A nanobody against a PIN domain protein

The surface that the nanobody covered, on a PIN domain-containing protein from Methanobacteriaceae, was mostly helical. Nonpolar side chains lay along the helices, with a short, charged loop beside them.

Target sequence: MIFIDASFIIALVLEKDEFHEKAVKLLSNIMTEDKIITMPMVVETINLIGSCNGGKVGVKIYEYIKDNYTIINYDKLLDESIIHFLKYDGTLSLADSTAVNVMKNQGISEIYSFDSDFDKVDGIIRVH

Starting nanobody: EVQLVESGGGLVQAGGSLRLSCVASGIDLSLSIIAWYRQPPGNERDWVATIGFKGTSYADSVKGRFTVSRDNAKNTLYLQMNSLEPEDTATYYCWDIFELIWGQGTLVTVSS

Predicted complex (target, then binder):
Amino acid sequence: MIFIDASFIIALVLEKDEFHEKAVKLLSNIMTEDKIITMPMVVETINLIGSCNGGKVGVKIYEYIKDNYTIINYDKLLDESIIHFLKYDGTLSLADSTAVNVMKNQGISEIYSFDSDFDKVDGIIRVH
Amino acid sequence: EVQLVESGGGLVQAGGSLRLSCVASGIDLSLSIIAWYRQPPGNERDWVATIGFKGTSYADSVKGRFTVSRDNAKNTLYLQMNSLEPEDTATYYCWDIFELIWGQGTLVTVSS
């Protein structure tokens, strides 16, 4: 099991993204892995892609995520995640804090992300 | 059924040109991200170029020499390869990132 950050999916979808080549190369290595993402990060991803490329593309990426990723969402997710948000003094967004929460609860050590803010989190390895 | 079929490979002398084709069926190219990859003999697949929603992106090693284009009416992508070098020798693939579908590939051999 691996965790996928919004920045990774954004780099895949936006061909002009600075990290596009890295994202495409990494995806080929993890095609068969169980890929985990939280619902707040899905919302963030689709909002950005929709604003850049329009609603039809946004829906296509939503369907791609739904078909290829395990989306984590439950009633207490944000209540649990706020603890990590406070621990890092808001330097991780609340959405990013949901990733930290799920990774620690499920024993996931690797996050695929181009956001270096995850480097400060104990017990998490950022793959980039 | 989604299918990608590459063609146009062959033997060419250094400095020459080739145009590869990738014919798609079962997908709408306007809602697809297709990447061109190449696999040199005995090596891993390397990214060459992507045709995305708003334009194209190229690996540094091919920038200025290779051009990707699309003909939506024919549901076909093209890779125009100019100023070919022996290091460009590889099997070339097109890949739909969302469908995780690879084509069978087309071999390009660049002789010195």

All binding outcomes here, like the structures behind them, came from computation rather than measurement. Residues are numbered sequentially along each chain, not by an antibody scheme.

At the start, the nanobody's CDR2 lay against the target loop around Glu15, while CDR1 touched the target's Val13 and Lys56. Framework residues Tyr37 and Trp47 covered the target helix carrying Val24, and CDR3 reached from its Leu27 and Met31 across to Tyr64. Each candidate was made by mutating the current lead, initially this starting nanobody, and was compared with it.

The first candidate changed Lys54 to Arg in CDR2 and Ile97 to Asn in CDR3, and was predicted to bind far worse. Lys54 had hydrogen-bonded to the target's Glu15 and Cys52, while Ile97 only grazed its Val24 and Leu27. No reliable complex emerged, so neither mutation could be singled out.

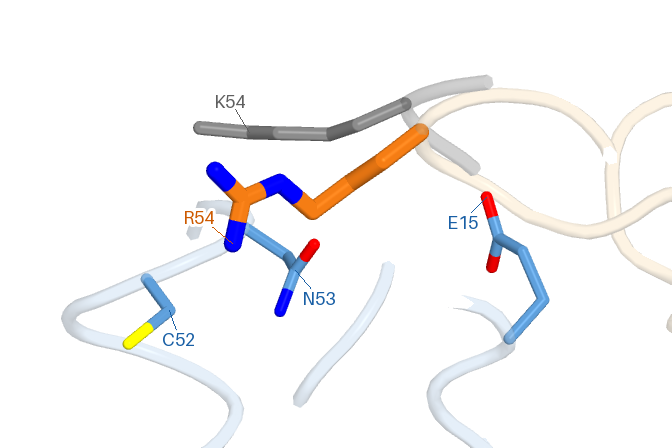
Lys54 to Arg near the target's Glu15, Cys52 and Asn53, with the old side chain gray, the new one orange and target residues blue. Each close-up shows one of several predicted models, with close polar atoms joined by dashes; the text follows the consensus of the predictions, so the two can differ.

Leu31 to Tyr in CDR1, with Gly52 to Asn and Gly55 to Ser in CDR2, gave a large predicted loss. Leu31 had rested on the target's Lys56, and both glycines lay by its Glu15. Glycine permits tight turns and close approaches, which may have mattered, but the model found no convincing placement to inspect.

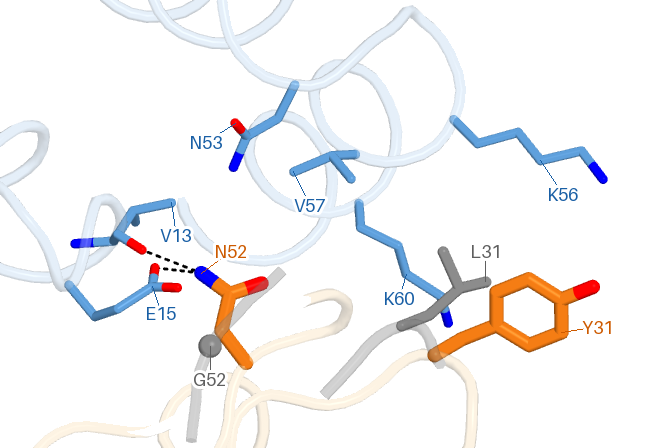
Gly52 to Asn and Leu31 to Tyr near the target's Glu15, Lys56 and Lys60.

Combining Gly52 to Ala with Glu99 to Arg and Leu100 to Ser in CDR3 left predicted binding about the same. Ala52 packed against the target's Glu15, and Ser100 still met its Met31. Arg99 put a positive charge near the target's Lys60, perhaps offsetting a new bond from the Phe98 backbone to the target's Asn68. The starting nanobody remained the current lead.

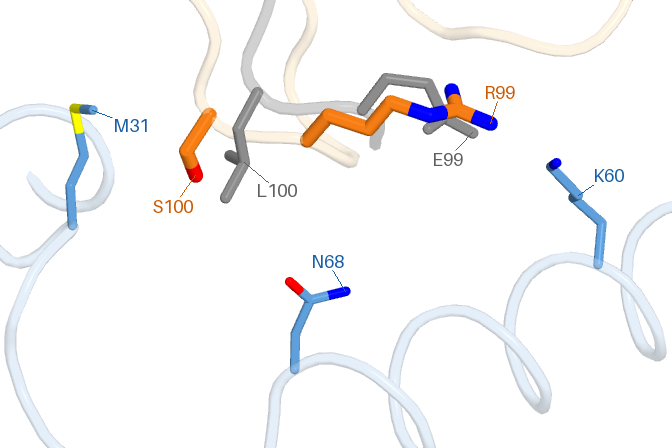
Leu100 to Ser and Glu99 to Arg with the target's Met31, Lys60 and Asn68.

With Ile33 to Met in CDR1, Ile97 to Thr and Phe98 to Gly, the next candidate was predicted to bind much worse. Ile33 had covered the target's Val13, and Phe98 its Lys60, Ile61 and Tyr64. Removing that ring plausibly left nonpolar surface bare, although no dependable structure was available to check this.

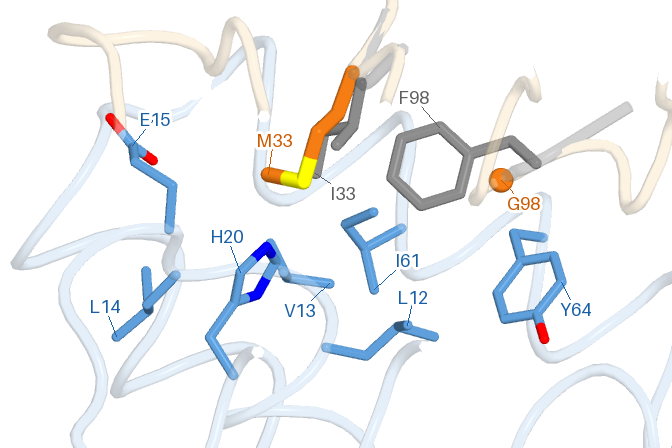
Phe98 to Gly and Ile33 to Met near the target's Val13, Ile61 and Tyr64.

Gly52 to Thr, Ile97 to Pro and Leu100 to Pro together brought a large predicted loss. The binding arrangement became uncertain, including the contact Leu100 had made with the target's Met31. Proline restricts the backbone and lacks an amide hydrogen, so CDR3 may have been distorted, though Thr52 could also have contributed.

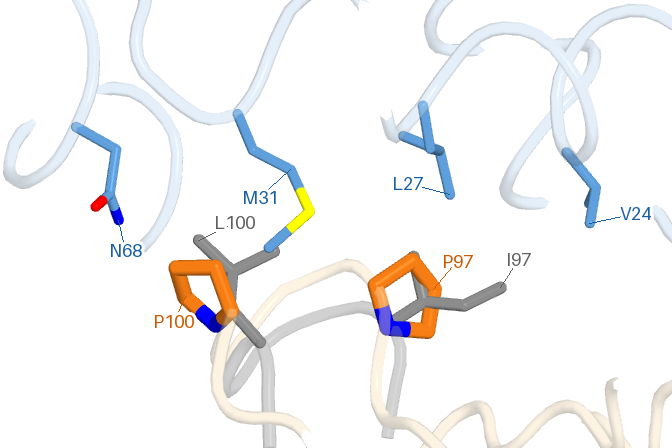
Ile97 to Pro and Leu100 to Pro near the target's Val24, Leu27 and Met31.

Lys54 to Gln, on its own, was predicted to bind better. Where lysine had reached toward the target's Cys52 and Asn53, glutamine lay along its Leu14, Glu15 and Lys16, keeping the backbone bond to Glu15. Ile97 also gained contact with the target's Leu12. A neutral side chain may have sat more comfortably beside the target's Lys16. This candidate became the current lead.

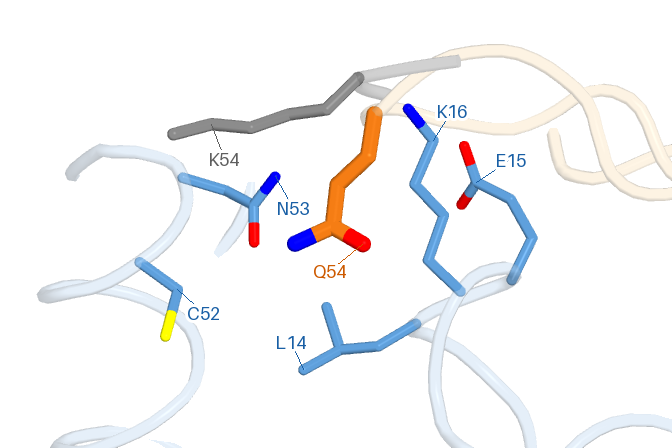
Lys54 to Gln among the target's Leu14, Glu15, Lys16, Cys52 and Asn53.

Two CDR2 mutations, Phe53 to Leu and Ser57 to Arg, produced a predicted loss. Leu53 still touched the target's Val57, and Arg57 bonded to the target backbone at Asp17 as well as Glu15. However, Thr50 lost its packing on the target's Glu15, and Gln54 on its Leu14. The extra hydrogen bond apparently did not repay the looser fit.

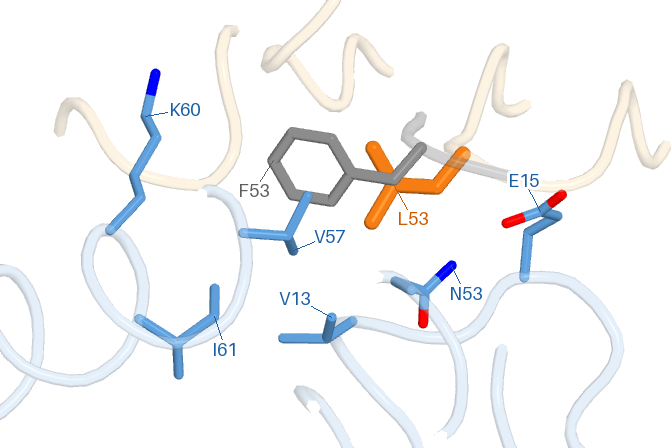
Phe53 to Leu near the target's Val13, Val57 and Ile61.

A candidate carrying Leu31 to Trp, Ser57 to Asn and Leu100 to Tyr showed a predicted gain. In the current lead, Leu31 had only brushed the target's Lys60, whereas Trp31 spread over its Lys56, Val57 and Lys60 and bonded to Lys60 through the backbone. Lysine's long carbon chain offers good packing surface despite its charged tip. Asn57 kept the bond to the target's Glu15 backbone, and Tyr100 stayed on its Met31. All three mutations were carried forward, their separate shares unresolved.

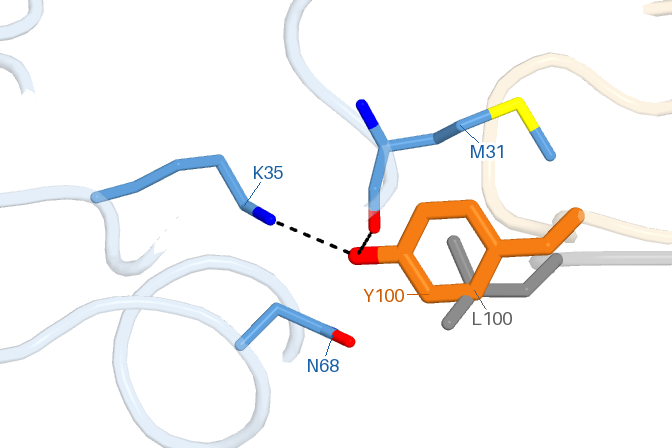
Leu100 to Tyr with the target's Met31, Lys35 and Asn68.

Ala35 to Ser in CDR1, paired with Phe53 to Tyr, was predicted to bind worse. Ser35 gave up a faint contact with the target's Val24. Tyr53 kept the target's Val57 and gained a backbone bond to its Glu15, but both it and Trp31 lost the target's Lys60. Tyr37 also stopped packing on the target's Val24. Either added hydroxyl may have disturbed these largely nonpolar contacts.

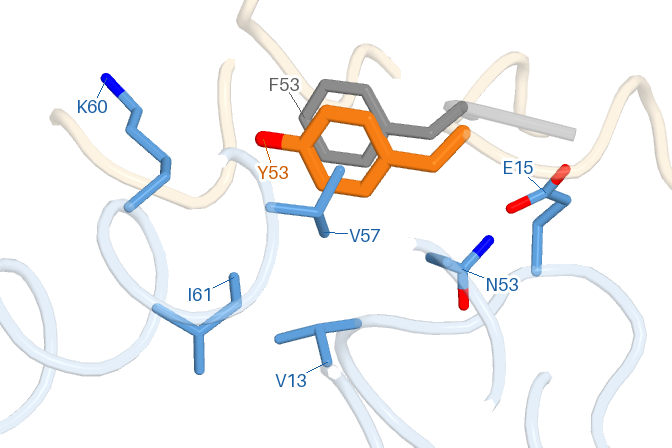
Phe53 to Tyr near the target's Glu15, Val57 and Lys60.

Tyr100 to Ser made no appreciable difference to predicted binding. Serine scarcely reached the target's Met31, which tyrosine had covered, while framework Trp102 picked up contact with its Ser28. The ring therefore seemed dispensable, though the current lead kept it.

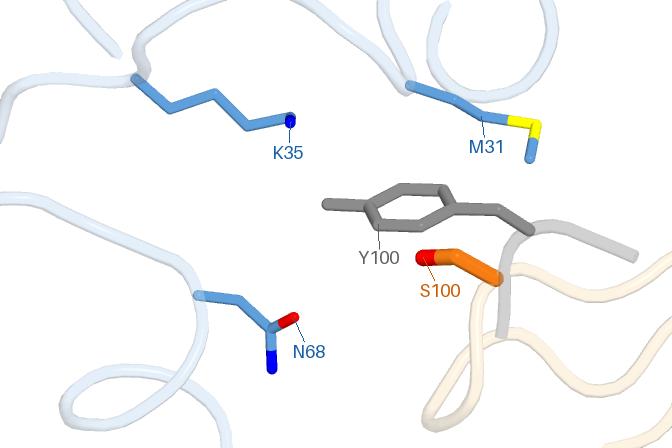
Tyr100 to Ser beside the target's Met31, Lys35 and Asn68.

Predicted binding fell sharply when Gly52 to Lys was combined with Trp95 to Met in CDR3 and Tyr100 to Val. Lys52 made new contacts with the target's Leu14, Glu15 and His20, but Gln54 lost its backbone bond to that Glu15. Met95 kept little of tryptophan's coverage of the target's Leu27, Ser28 and Met31, although Val100 still met Met31. Crowding in CDR2 and lost packing in CDR3 were both possible causes.

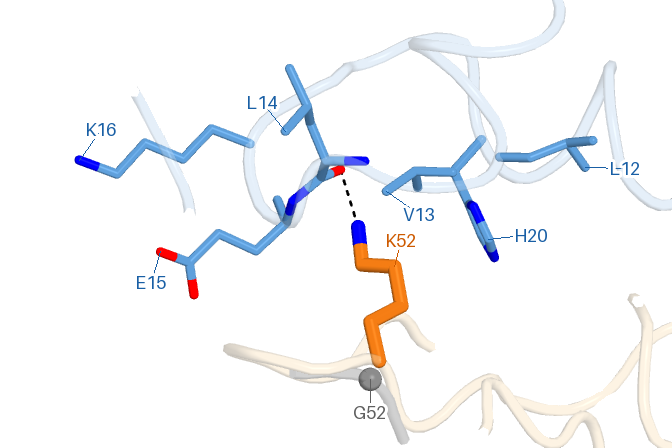
Gly52 to Lys near the target's Leu14, Glu15 and His20.

Gln54 to Tyr, Trp95 to Val and Tyr100 to Ile were together predicted to bind about as well as the current lead, and were not kept. Tyr54 packed on the target's Asn53 without glutamine's hydrogen bonds, and Val95 made no lasting contact. Ile100 covered the target's Leu27 and Met31, and the Thr56 backbone bonded to its Lys16, perhaps compensating. Trp95 was thus not indispensable in this setting.

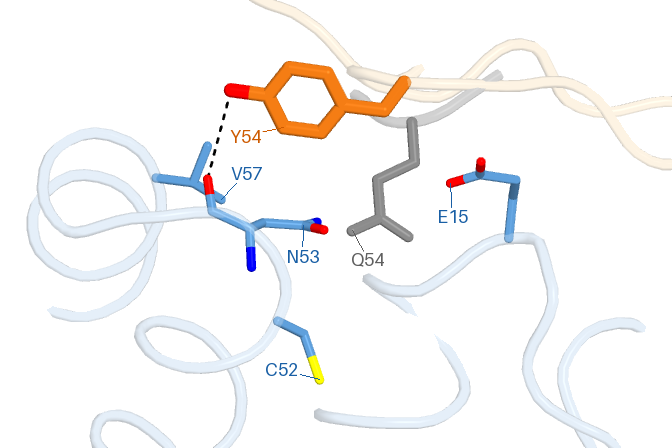
Gln54 to Tyr with the target's Glu15, Cys52, Asn53 and Val57.

Ile33 to Ser with Gly52 to Tyr led to a large predicted loss. The model could not settle on a complex. Serine would offer the target's Val13 less nonpolar surface than isoleucine had, and tyrosine would need far more room beside its Glu15, so either could have been responsible.

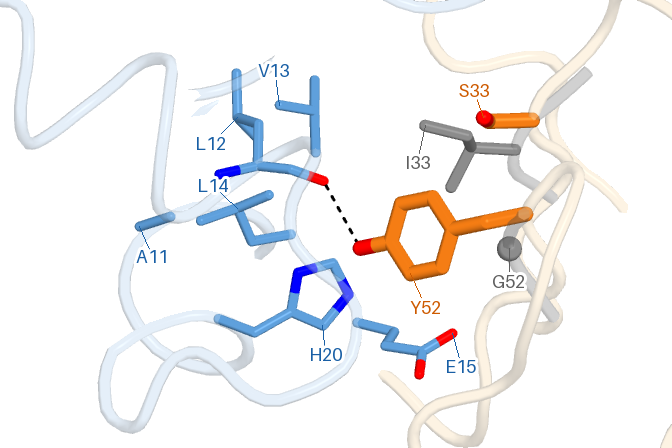
Gly52 to Tyr and Ile33 to Ser near the target's Val13, Glu15 and His20.

Changing Trp31 to Met and Phe98 to Leu yielded a predicted gain. The nanobody's Met31 still covered the target's Lys56, Val57 and Lys60, without the backbone bond, and Leu98 retained its Lys60, Ile61 and Tyr64. Nearby, Phe53 shifted from the target's Lys60 to Ile61 and gained a backbone bond to its Glu15. The slimmer side chains may have let their neighbours settle more closely. The pair entered the current lead together.

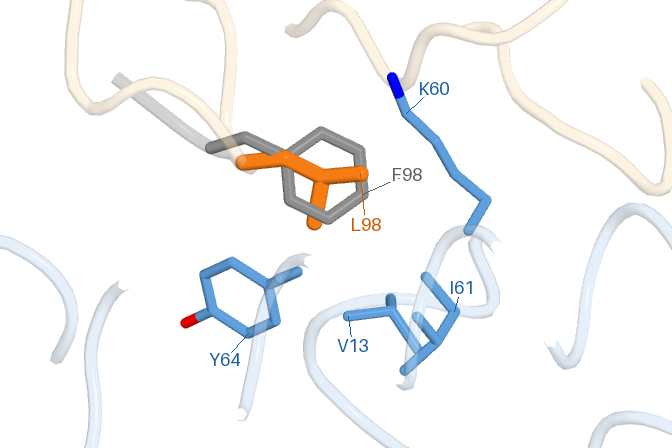
Phe98 to Leu against the target's Lys60, Ile61 and Tyr64.

Asn57 to Trp was predicted to bind worse. Tryptophan packed on the target's Leu14, Glu15 and His20 but gave up asparagine's hydrogen bond to the Glu15 backbone. Thr50 and Phe53 also lost contacts with the target's Glu15, and Trp47 slid off its Val24. As may have happened with arginine, a large side chain here seemed to displace its neighbours.

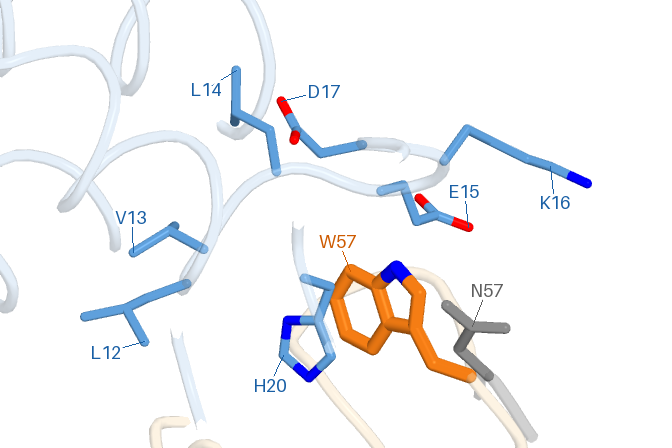
Asn57 to Trp near the target's Leu14, Glu15 and His20.

Gly52 to Ser alone gave a predicted loss. Serine formed its own hydrogen bond to the target's Glu15, which glycine had hardly touched, but the backbone bonds from Phe53 and Gln54 to that residue disappeared. Alanine had been tolerated in one combination, so the likely lesson was that anything larger disturbed the fit of CDR2.

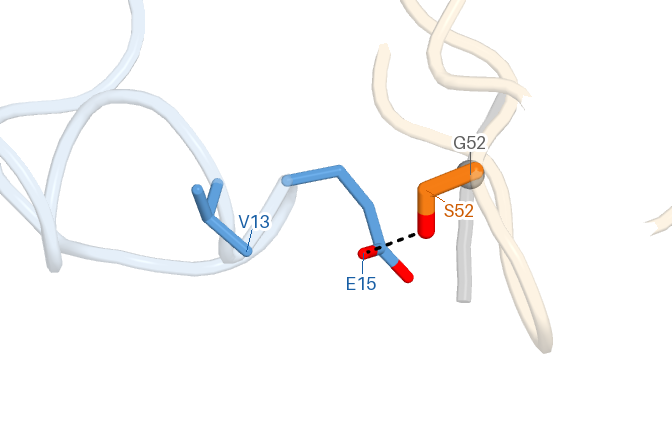
Gly52 to Ser beside the target's Val13 and Glu15.

The candidate with Phe53 to Tyr and Gly55 to Lys was predicted to bind far worse. Both positions kept their backbone bonds to the target's Glu15, and Tyr53 still met its Val57 but no longer Ile61. That small change did not explain so large a loss; strain from replacing glycine was one possibility.

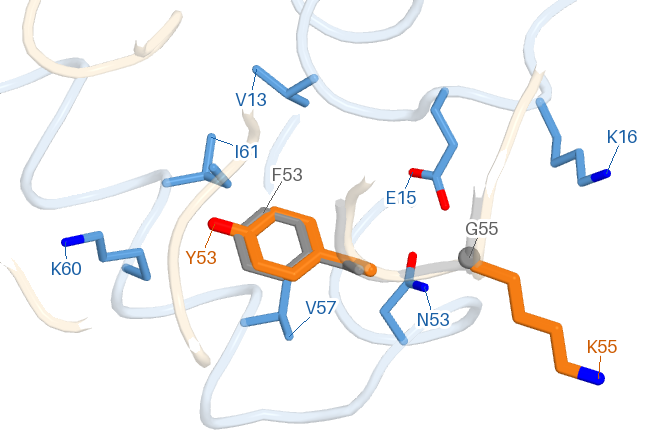
Phe53 to Tyr and Gly55 to Lys near the target's Glu15, Val57 and Ile61.

Returning Asn57 to Ser left predicted binding essentially unchanged. Both side chains packed on the target's Glu15 and bonded to its backbone, suggesting that either small polar residue could serve. The current lead kept asparagine.

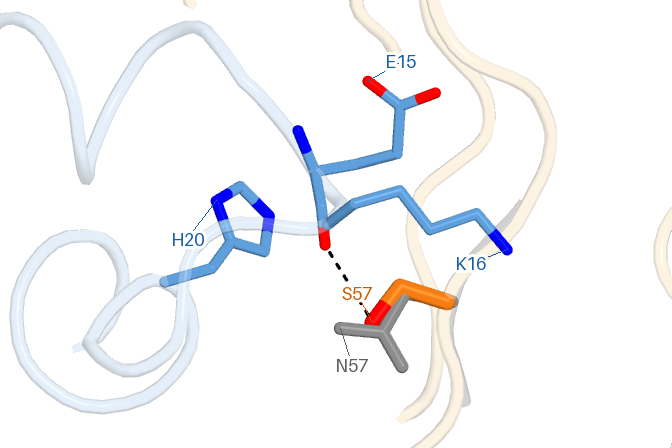
Asn57 to Ser near the target's Glu15, Lys16 and His20.

The best design overall was the candidate that introduced Met31 and Leu98, and it also carried Gln54, Asn57 and Tyr100. It was predicted to bind far better than the starting nanobody, with a confidently modelled interface.

Final nanobody: EVQLVESGGGLVQAGGSLRLSCVASGIDLSMSIIAWYRQPPGNERDWVATIGFQGTNYADSVKGRFTVSRDNAKNTLYLQMNSLEPEDTATYYCWDILEYIWGQGTLVTVSS

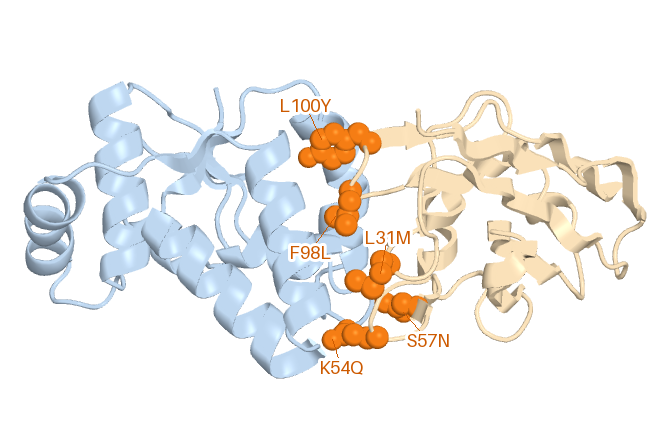
The final complex, with the target pale blue, the nanobody pale orange and side chains that differ from the start as orange spheres.

For this target, the predictions favored a CDR2 fitted closely around its Glu15, bonding through the backbones of nanobody positions 53 to 55. That went with glycine at 52 and 55, glutamine at 54, and a small polar residue at 57. Gln54 was the only gain isolated by a single mutation.

On the helices, the predictions favored nonpolar packing. The nanobody's Met31, Phe53 and Leu98 shared the target surface formed by Lys56, Val57, Lys60, Ile61 and Tyr64, while Ile33 and Ile97 met its Val13 and Leu12. Tyr37, Trp47 and Thr50, never mutated, covered the target from His20 to Val24. Positions 95 and 100, over the target's Leu27 and Met31, appeared more forgiving.

The predictions argued against anything larger than alanine at 52 and against bulk at 57. Tyrosine at 53, replacements for Gly55, Ile33 or Ile97, glycine at 98 and prolines in CDR3 also accompanied predicted losses, though only in combination with other mutations. A new contact was generally unfavorable when it cost the neighbouring residues their hold on the target's Glu15 loop.